# Sequence changes in a minibinder against a THIF-type NAD/FAD binding fold protein

The target was a THIF-type NAD/FAD binding fold domain-containing protein from Gammaproteobacteria.

Target sequence: MTNSKFGFENTARTFYVPSDWVDRKLKIALVGCGGTGSSILTELFQMFGILTKLGCDGFEVTAYDGDLVSQSNVFRQNFWQHDVGNNKADVLITRFNQFGGVNWKSKPVFFTGEMAATEEYDLLITAVDKASVRYEIGRALDTSVKRALWLDMGNDNHQSNVLLGNASRQKFYGEKRLPTPFELFGSQWEEAAKTEVDTASCSTEEAIQKQTFGINGMTARAAASMLLFPLLRFGKLEHHGLFIDLHQAEITKMPVDPLQWSFYGYQEENIN

Starting minibinder sequence: GSDLNFADLKLALFKEMAKALKKKGKEFLKEERKKNGDDDVDEEAEDARIEEAIKIAAKGFGVNLN

Predicted structure:
């Protein structure tokens, strides 16, 4: 690398939030209130408080989950023994409304691809544990006219992938977009769905033995601190993905860079 | 050795993937230069950029190339 080329080739690739996000309260849809989902909701509450003290208009959250809290969730997710038998989204949202003074919403239903295309939100956050559900959401969004951003968080036992992109192929008022998480990872999700097992059959003891402690919290905190907060506070990002490996003690950032995207088969859209 | 070693097979597959991605990256940067009208090629800088992008992609595919 030569000094002259380095100094004159400013290839800083920056994603900017849509211009219509300025000076308004954003709507966030959170899908999945399990391990990573219950953790990210805590991060959102803290972030809301900080952003409003910094003068931002803030946001409101609608959380979706059709599952009830089970005994196996108590030590592994942000639930207490008292919560067993209640709906996960209802428990968490009631907690933040009653003790945190926000007015957020819960919907005790499973989120579908149809809902991804029809529900009203500026930012979709998915923290589901099944690749088939992630694929269904992504496929529905891929053919939709949804103007939103999408943050997807997917965990394995000691690794996680976090990716922010546009929710659909629709641009915001002609502005440059990020590839959707489906455009980059959809093939991997489709392949994973072929062999996935029903996690509801997994005992508490099996779950404890398989999953590295802290993966859910680490994933949520990293997504919140390295992607969501800069996005909402400063309106721009130079990286839009995180690859986390707890065994290697690594967090790798995915840059806003078409070269990187080309490795996933993404092709720039032709614009006439 | 004499038997198939899954670790050795996995490494061989990574090496073939890395070769394919390196070729793809060089083709991408060649087209990017054409679009930008940039005739000046710094091959070491491009190779370094491609190698870094491959490392990042390997993390996303769940593959560690270190």
């Amino acid at each position: 690398m030569t000094n002259s080329k380095f100094g004159f080739e400013n290839t800083a690739r920056t994603f900017y939030v849509p211009s219509d996000w300025v000076d308004r309260k954003l709507k966030i849809a959170l899908v999945g209130c399990g391990g990573t989902g219950s953790s990210i909701l805590t991060e959102l509450f803290q972030m809301f408080g900080i952003l409003t003290k910094l003068g931002c208009d803030g946001f409101e959250v609608t959380a979706y989950d059709g599952d009830l809290v089970s005994q196996s969730n108590v030590f592994r997710q942000n639930f207490w023994q008292h919560d067993v038998g209640n709906n996960k989204a209802d428990v968490l949202i009631t907690r933040f409304n009653q003790f945190g003074g926000v007015n957020w919403k819960s919907k005790p239903v499973f989120f579908t691809g149809e809902m991804a295309a029809t529900e009203e939100y500026d930012l979709l956050i998915t923290a589901v544990d099944k690749a088939s559900v992630r694929y269904e959401i992504g496929r529905a969004l891929d053919t939709s006219v949804k103007r939103a951003l999408w943050l997807d968080m997917g965990n394995d036992n000691h690794q996680s992938n976090v990716l922010l992109g546009n929710a659909s192929r629709q641009k915001f008022y002609g502005e440059k977009r990020l590839p959707t998480p489906f455009e980059l990872f959809g093939s991997q999700w489709e392949e994973a769905a072929k062999t996935e097992v029903d996690t509801a059959s997994c005992s508490t003891e099996e779950a404890i033995q398989k999953q590295t402690f802290g993966i859910n919290g680490m994933t949520a905190r990293a997504a919140a601190s390295m992607l969501l907060f800069p996005l909402l506070r400063f309106g721009k990002l130079e990286h839009h993905g995180l690859f986390i490996d707890l065994h290697q003690a690594e967090i790798t950032k995915m840059p806003v860079d078409p070269l990187q995207w080309s490795f996933y088969g993404y092709q720039e859209e032709n614009i006439n | 050795g004499s038997d198939l070693n899954f670790a050795d097979l996995k490494l061989a597959l990574f090496k073939e993937m890395a070769k394919a991605l390196k070729k793809k990256g060089k083709e991408f940067l060649k087209e990017e230069r054409k679009k930008n009208g940039d005739d000046d090629v710094d091959e070491e800088a491009e190779d370094a950029r491609i190698e870094e992008a491959i490392k990042i992609a390997a993390k996303g595919f769940g593959v560690n190339l270190n």

All structures and binding effects described here were predicted by computation, and none was measured.

1. Asp38Ala, in a binder loop, left predicted affinity essentially unchanged. Asp38 had only grazed target Lys5, and the alanine made similarly marginal contact with target Gly7. Elsewhere, binder Asn64 gained a hydrogen bond to target Gln248, while binder Lys24 lost contact with target Phe263. The carboxylate appeared to contribute little at this peripheral site, and the starting design remained the current lead.

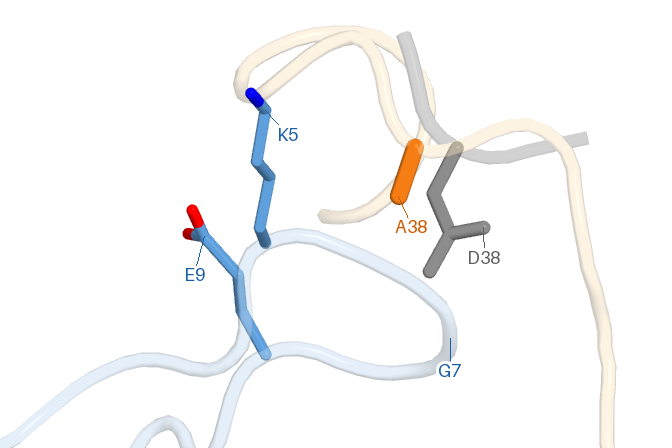
Asp38Ala near target Lys5, Gly7 and Glu9, with the old side chain in gray, the new one in orange and target residues in blue. Each close-up shows one of several predicted models, with close polar atoms joined by dashes; a bond that most other predictions lack is treated as absent in the text.

2. Gly60Ala, in binder helix 2, scored level with the current lead and was not kept. The backbone hydrogen bond to target Asn161 persisted, and the added methyl group met target Phe243 and Tyr264, while binder Lys24 lost contact with target Phe263. There was apparently room for a small side chain beside these aromatic residues, although a methyl brought no net benefit.

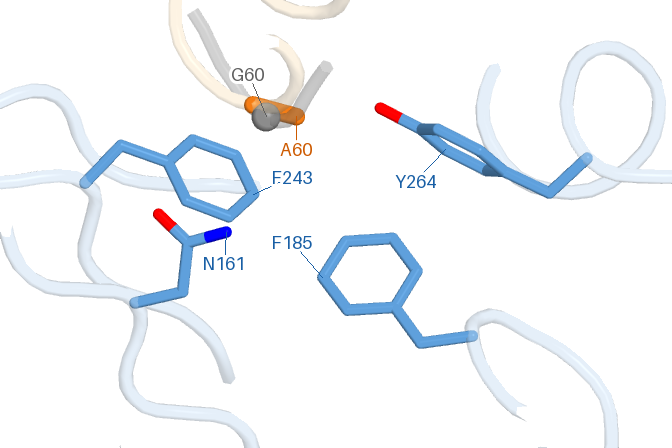
Gly60Ala with target Asn161, Phe185, Phe243 and Tyr264.

3. Asp40Gln had no appreciable effect on predicted affinity. Neither residue at this binder loop position engaged the target consistently, which probably explains why removing the charge mattered so little. The backbone hydrogen bond between binder Gly60 and target Asn161 was lost without evident cost. The current lead was retained.

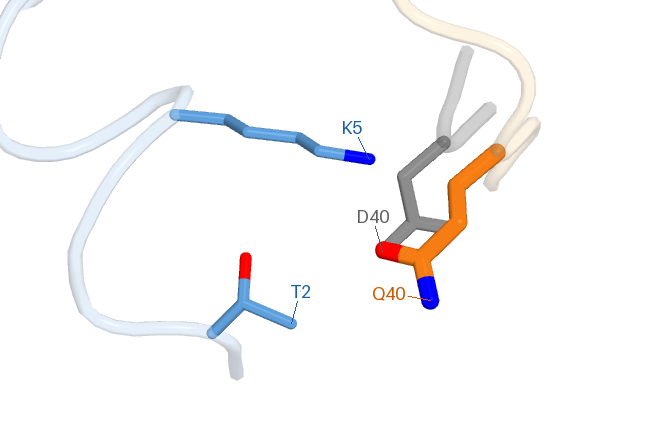
Asp40Gln with target Thr2 and Lys5.

4. Phe28Arg, in binder helix 1, was predicted to destabilize the complex and was discarded. Phe28 had rested against Pro258, Leu259 and Ser262 on a target helix, whereas the arginine only brushed target Gly7 and Phe8. The binder moved: its Phe14 and Leu21 reached target Phe263 and Leu259, respectively, while its Lys24 and Ala53 lost contacts with the same helix. A flexible, charged side chain was probably a poor substitute for a ring on this largely nonpolar patch.

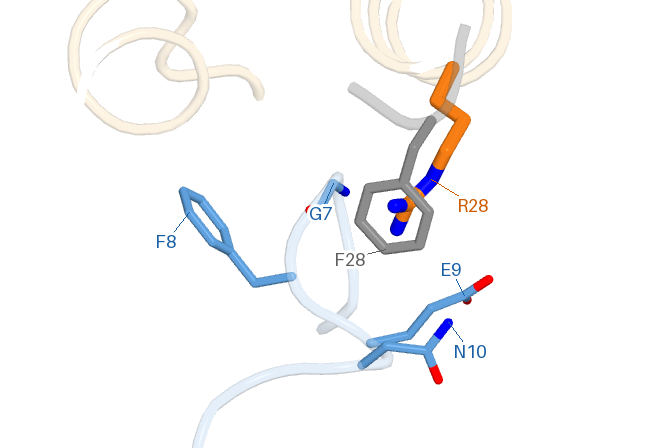
Phe28Arg with target Gly7, Phe8, Glu9 and Asn10, the previous binder being superimposed on the new pose.

5. Arg49Phe + Gly60Glu, both in helix 2, sharply decreased predicted affinity. In the current lead, binder Arg49 formed a salt bridge with target Asp257 and lay against target Leu259, and the binder Gly60 backbone bonded to target Asn161. The new design could not be placed reliably on the target, so its contacts were unknown. Losing the salt bridge or forcing a carboxylate among aromatic residues could each have been responsible. Neither change was kept.

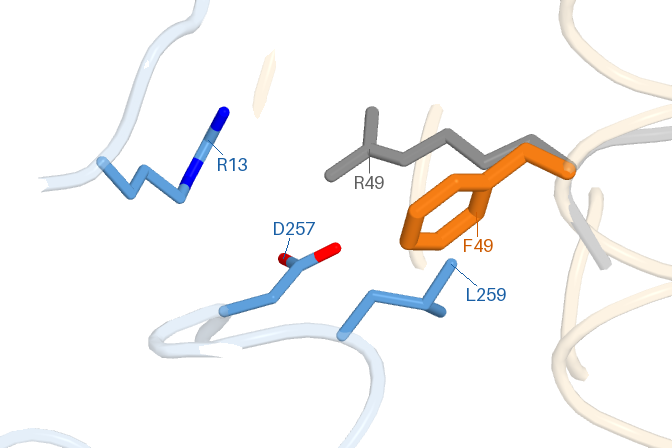
Arg49Phe superimposed on the earlier design's pose, with target Arg13, Asp257 and Leu259.

6. Lys59Ala, in helix 2, increased predicted affinity, and this design became the current lead. The alanine preserved contact with Phe243 and Thr252 on the target strands but gave up the lysine's salt bridge to target Glu250. New hydrogen bonds joined the binder Gly62 backbone to target Gln159 and binder Asn64 to target Gln248. A compact, helix-favoring residue may have let the binder's C-terminal end settle more closely, and salt bridges exposed to water often contribute little.

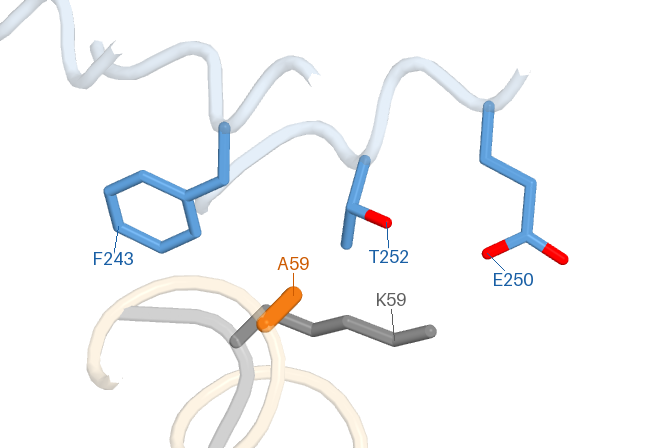
Lys59Ala with target Phe243, Glu250 and Thr252.

7. Arg49Tyr + Ala59Lys scored about the same as the current lead. Binder Tyr49 replaced the salt bridge to target Asp257 with a hydrogen bond, also bonded to target Thr11, and lay against target Phe8, Asn10 and Leu259. Binder Lys59 recovered its salt bridge to target Glu250, while the bond from binder Gly62 to target Gln159 disappeared. Because the lysine reversed a favorable change, the tie suggested that the tyrosine compensated. Arg49 and Ala59 were carried forward.

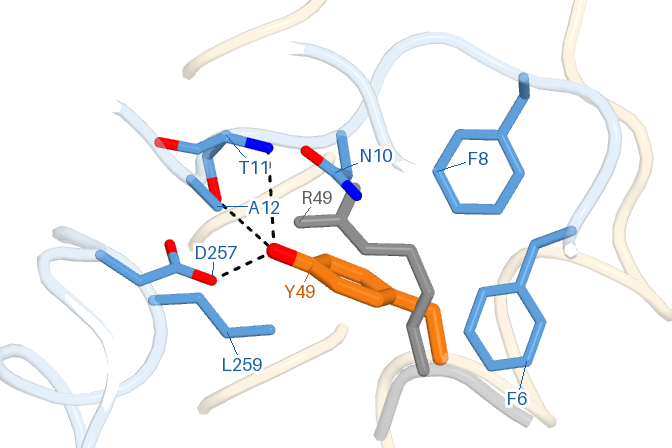
Arg49Tyr with target residues including Phe8, Asn10, Thr11, Asp257 and Leu259.

8. Glu32Arg + Gly62Leu scored below the current lead and was set aside. In binder helix 1, Arg32 reached target Thr11, where the glutamate had lacked a regular partner. In the binder's C-terminal loop, Leu62 lost the backbone hydrogen bond that glycine had made to target Gln159. The binder also shifted, and its Asn64 no longer bonded to target Gln248. Glycine may permit a backbone conformation that leucine disfavors, although the two changes were not tested separately.

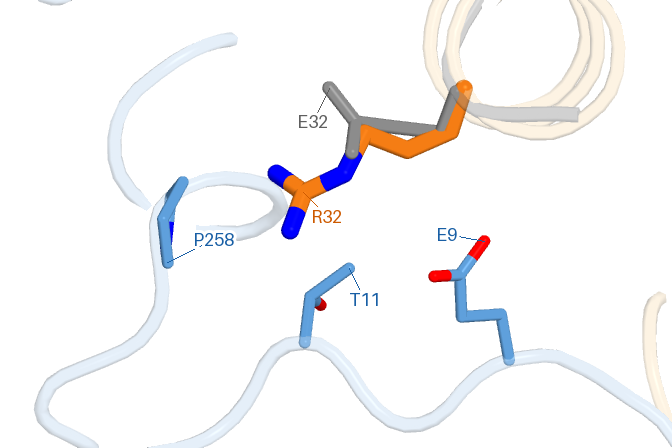
Glu32Arg with target Glu9, Thr11 and Pro258.

9. Glu32Gln + Ile56Lys was predicted to destabilize the complex strongly, and neither change was retained. Binder Gln32 acquired contacts with target Glu9 and Thr11. In helix 2, Ile56 had fitted against target Thr252, Pro255 and Gln260; the lysine kept the first two but lost Gln260. Binder Gly62 again lost its bond to target Gln159, though other polar contacts appeared. Partly burying a charge in place of a branched hydrocarbon was a plausible cause, but a contribution from Gln32 could not be excluded.

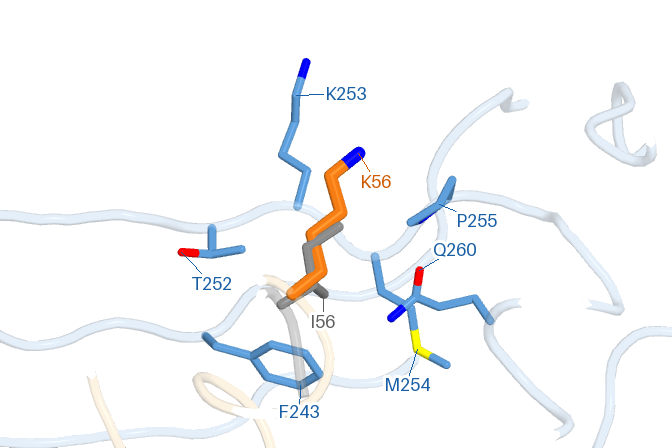
Ile56Lys with target residues including Phe243, Thr252, Pro255 and Gln260.

10. Ala53Leu + Gly60Ser, both in helix 2, scored above the current lead and replaced it. Binder Leu53 kept the alanine's contacts with target Leu259 and Phe263 and its backbone bond to target Gln260, and now also leaned against Gln260. Binder Ser60 retained the backbone bond to target Asn161, nestled against target Phe185, Phe243 and Tyr264, and hydrogen-bonded to that tyrosine. Binder Asp42 gained a backbone bond to target Gly7, while binder Gly62 lost its bond to target Gln159. Fuller nonpolar packing and a small hydroxyl with a partner may both have helped.

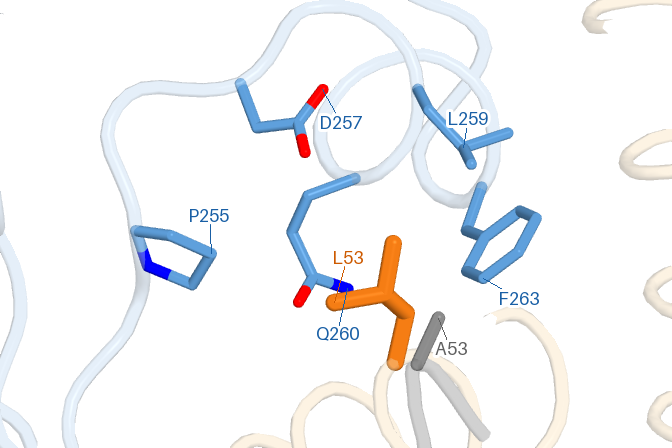
Ala53Leu with target Pro255, Asp257, Leu259, Gln260 and Phe263.

11. With Phe28Tyr + Glu46Asp, predicted affinity decreased greatly, and the current lead stood. Of the phenylalanine's target partners, Pro258, Leu259 and Ser262, binder Tyr28 kept only Leu259. In helix 2, the shorter Asp46 lost a faint contact with target Phe8. The binder was displaced, separating its Leu29 and Asn36 from target Glu9. As with arginine, a polar group at position 28 may have fitted poorly, but aspartate also favors helices less than glutamate does and may have shared the responsibility.

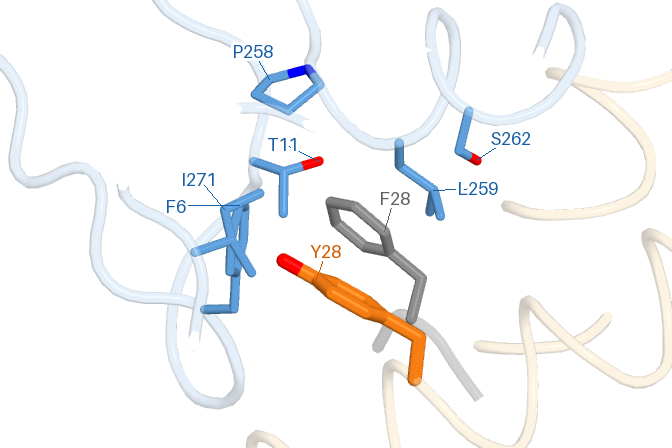
Phe28Tyr with target residues including Thr11, Pro258, Leu259 and Ser262.

12. Ile54Asp + Phe61Ile, both in helix 2, scored far below the current lead and was dropped. Binder Ile54 had lain against target Phe263, which the aspartate scarcely reached. Binder Phe61 had contacted target Gln188 and Tyr264, whereas the isoleucine only skimmed Gln188. The binder repositioned, and its Lys24 lost its hold on target Ser262. Placing a helix-weakening, charged residue beside an aromatic ring was probably costly, although its effect was not separated from that of the change at position 61.

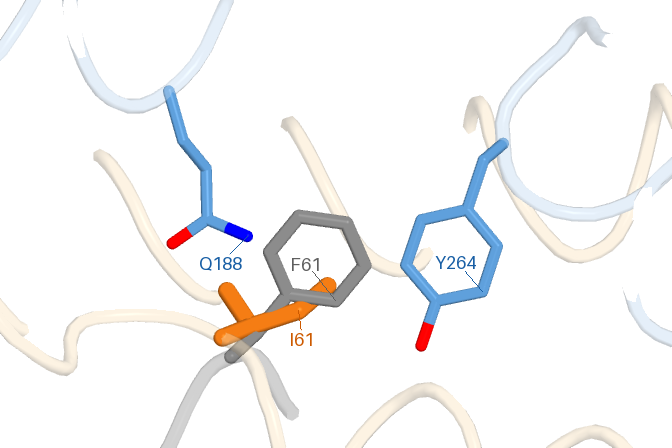
Phe61Ile with target Gln188 and Tyr264.

13. Asp40His + Ser60Phe produced a large decrease in predicted affinity and was not adopted. Binder position 40 remained free of lasting target contacts. Binder Phe60 extended to target Gly241, Leu242 and Met254 as well as the serine's aromatic neighbors, but the hydrogen bonds to target Asn161 and Tyr264 were lost. Binder Asp42 also parted from target Gly7. Since position 40 had tolerated glutamine, the likelier explanation was that the ring was too bulky for its site, despite touching more of the target.

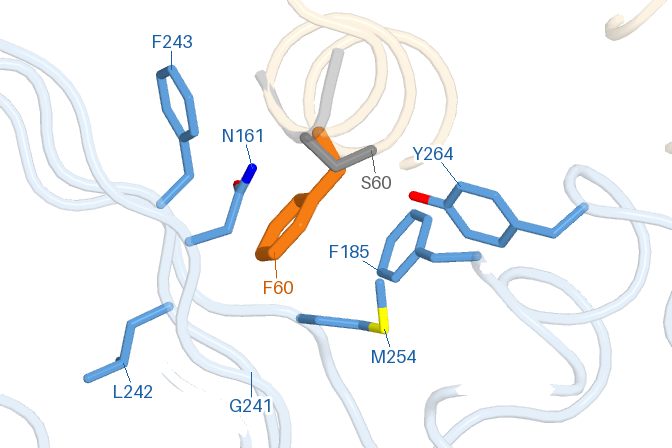
Ser60Phe with target Asn161, Phe185, Gly241, Leu242, Phe243, Met254 and Tyr264.

14. Leu21Lys, in helix 1, was predicted to destabilize the complex, so leucine was kept. The lysine still lay against target Phe263 and added a hydrogen bond to its backbone. However, binder Leu29 and Asn36 lost their contacts with target Glu9, and binder Arg49 approached the similarly charged target Arg13. The new bond apparently did not repay these rearrangements or the cost of replacing a hydrophobic side chain with a charged one.

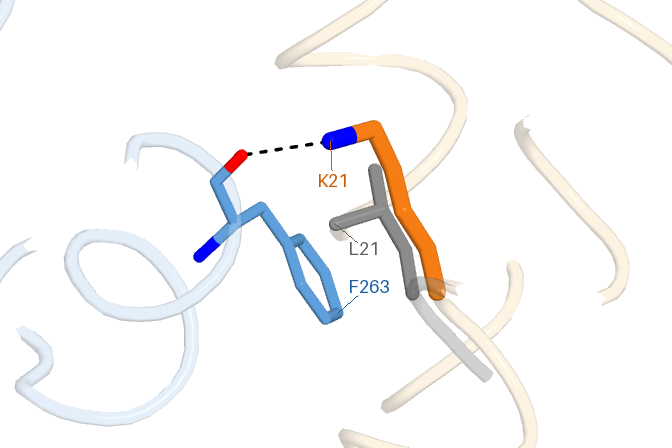
Leu21Lys with target Phe263.

15. Ala57Val + Phe61Gln, both in helix 2, was predicted to stabilize the complex and became the current lead. Binder Ala57 had contacted target Tyr264, and the valine spanned both Phe263 and Tyr264. Binder Gln61 gave up the ring's packing against target Gln188 and Tyr264, retaining only a light touch on Gln188, while the backbone bond from binder Gly62 to target Gln159 returned. Better filling by valine, the recovered bond, or both could account for the gain. An aromatic residue at position 61 was dispensable in this setting.

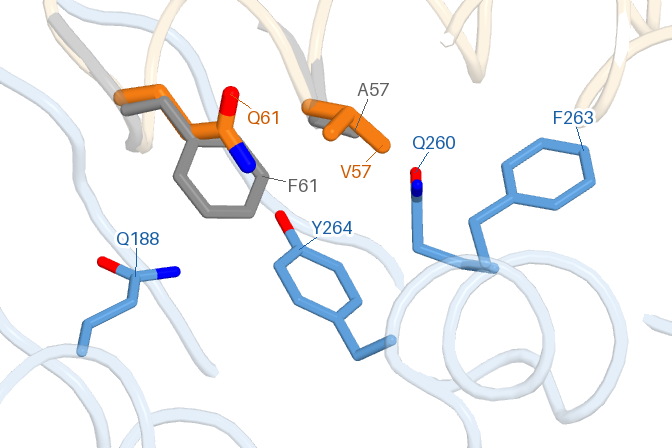
Ala57Val + Phe61Gln with target Gln188, Gln260, Phe263 and Tyr264.

16. Arg33Glu + Asp42Leu decreased predicted affinity and was rejected. In helix 1, Arg33 had made glancing contact with target Glu9, which the glutamate did not maintain. In the binder loop, Leu42 lost both the aspartate's packing against target Gly7 and their backbone-to-backbone hydrogen bond. Binder Leu29, Asn36 and Ala45 also lost contacts with this N-terminal target loop. Aspartate may have supported the loop shape needed for backbone pairing, and Glu33 may have been repelled by target Glu9.

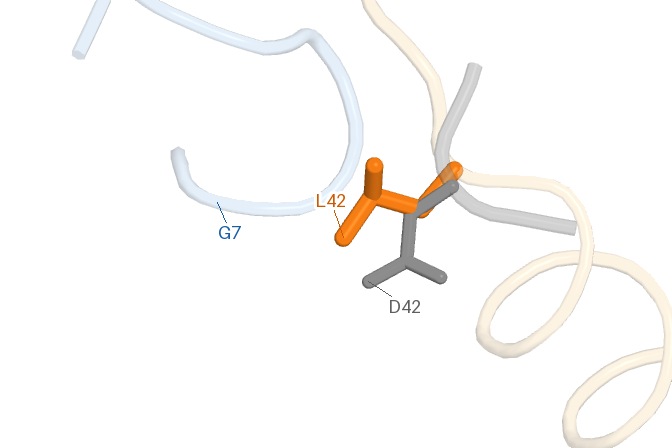
Asp42Leu with target Gly7.

17. Leu29His + Gln61Tyr scored far below the current lead, which was retained. In helix 1, Leu29 had contacted target Glu9 and Leu259, and the histidine exchanged Glu9 for target Phe8. Binder Tyr61 met target Gln188 more fully than the glutamine had, while binder Asp42 lost its backbone bond to target Gly7. A polar ring beside target Leu259 may have been unfavorable, but these modest contact differences did not explain the size of the decrease.

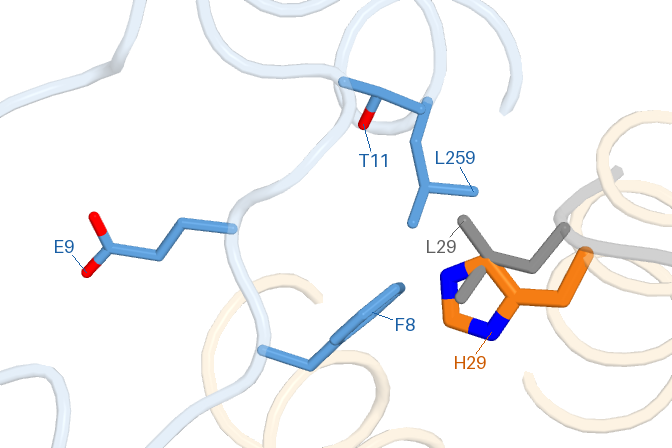
Leu29His with target Phe8, Glu9, Thr11 and Leu259.

18. Asp38Asn left predicted affinity about where it was. The aspartate in the binder loop had sat close to the similarly charged target Glu9, and the neutral amide formed a hydrogen bond with it instead. Although chemically sensible, the exchange probably counted for little because water screens charges and competes for hydrogen bonds at the edge of an interface. This agreed with the neutral result for Asp38Ala, and the change was not kept.

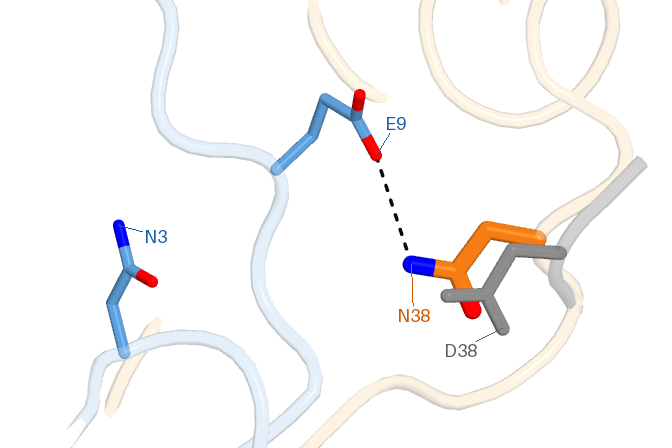
Asp38Asn with target Asn3 and Glu9.

The best design overall was design 15, which carried Ala53Leu + Ala57Val + Lys59Ala + Gly60Ser + Phe61Gln. It scored far above the starting design, and its interface was predicted with confidence.

Final sequence: GSDLNFADLKLALFKEMAKALKKKGKEFLKEERKKNGDDDVDEEAEDARIEELIKIVAASQGVNLN

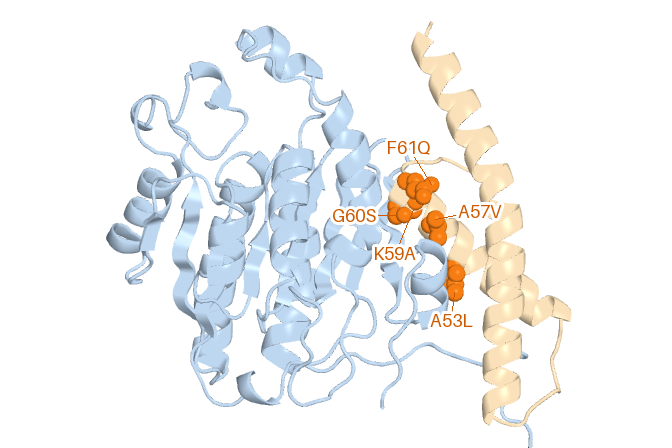
The whole final complex, with the target in pale blue, the binder in pale orange and side chains that differ from the start as orange spheres.

The predictions favored a binder that covered the target helix from Pro258 to Tyr264 with nonpolar side chains. Binder Leu21, Phe28 and Leu29 supplied these from helix 1, and Leu53, Ile54 and Val57 from helix 2, while Ile56 and a small Ala59 extended the surface onto target Phe243 and Thr252. Binder position 60 suited a small residue, with serine fitting among the target's aromatic rings and bonding to target Tyr264. Leu53 and Ser60 entered together, as did Val57 and Gln61, so their individual contributions remained unresolved.

Around this core, the favored design made backbone hydrogen bonds from binder Asp42, Ser60 and Gly62 to target Gly7, Asn161 and Gln159, respectively. Binder Arg49 paired with target Asp257, and tyrosine appeared to be a workable alternative there. Binder loop positions 38 and 40 offered little to gain.

The predictions argued against positive charge at binder positions 21 and 28 and preferred alanine to lysine at 59, despite the lost salt bridge. Less certainly, because the changes came in pairs, they disfavored charge at 54, 56 or 60, a bulky ring at 60, more polar rings at 28 or 29, and leucine at loop positions 42 or 62. Overall, they favored closely fitting hydrophobic side chains and intact backbone hydrogen bonds over extra contacts obtained by crowding the interface or adding charge to it.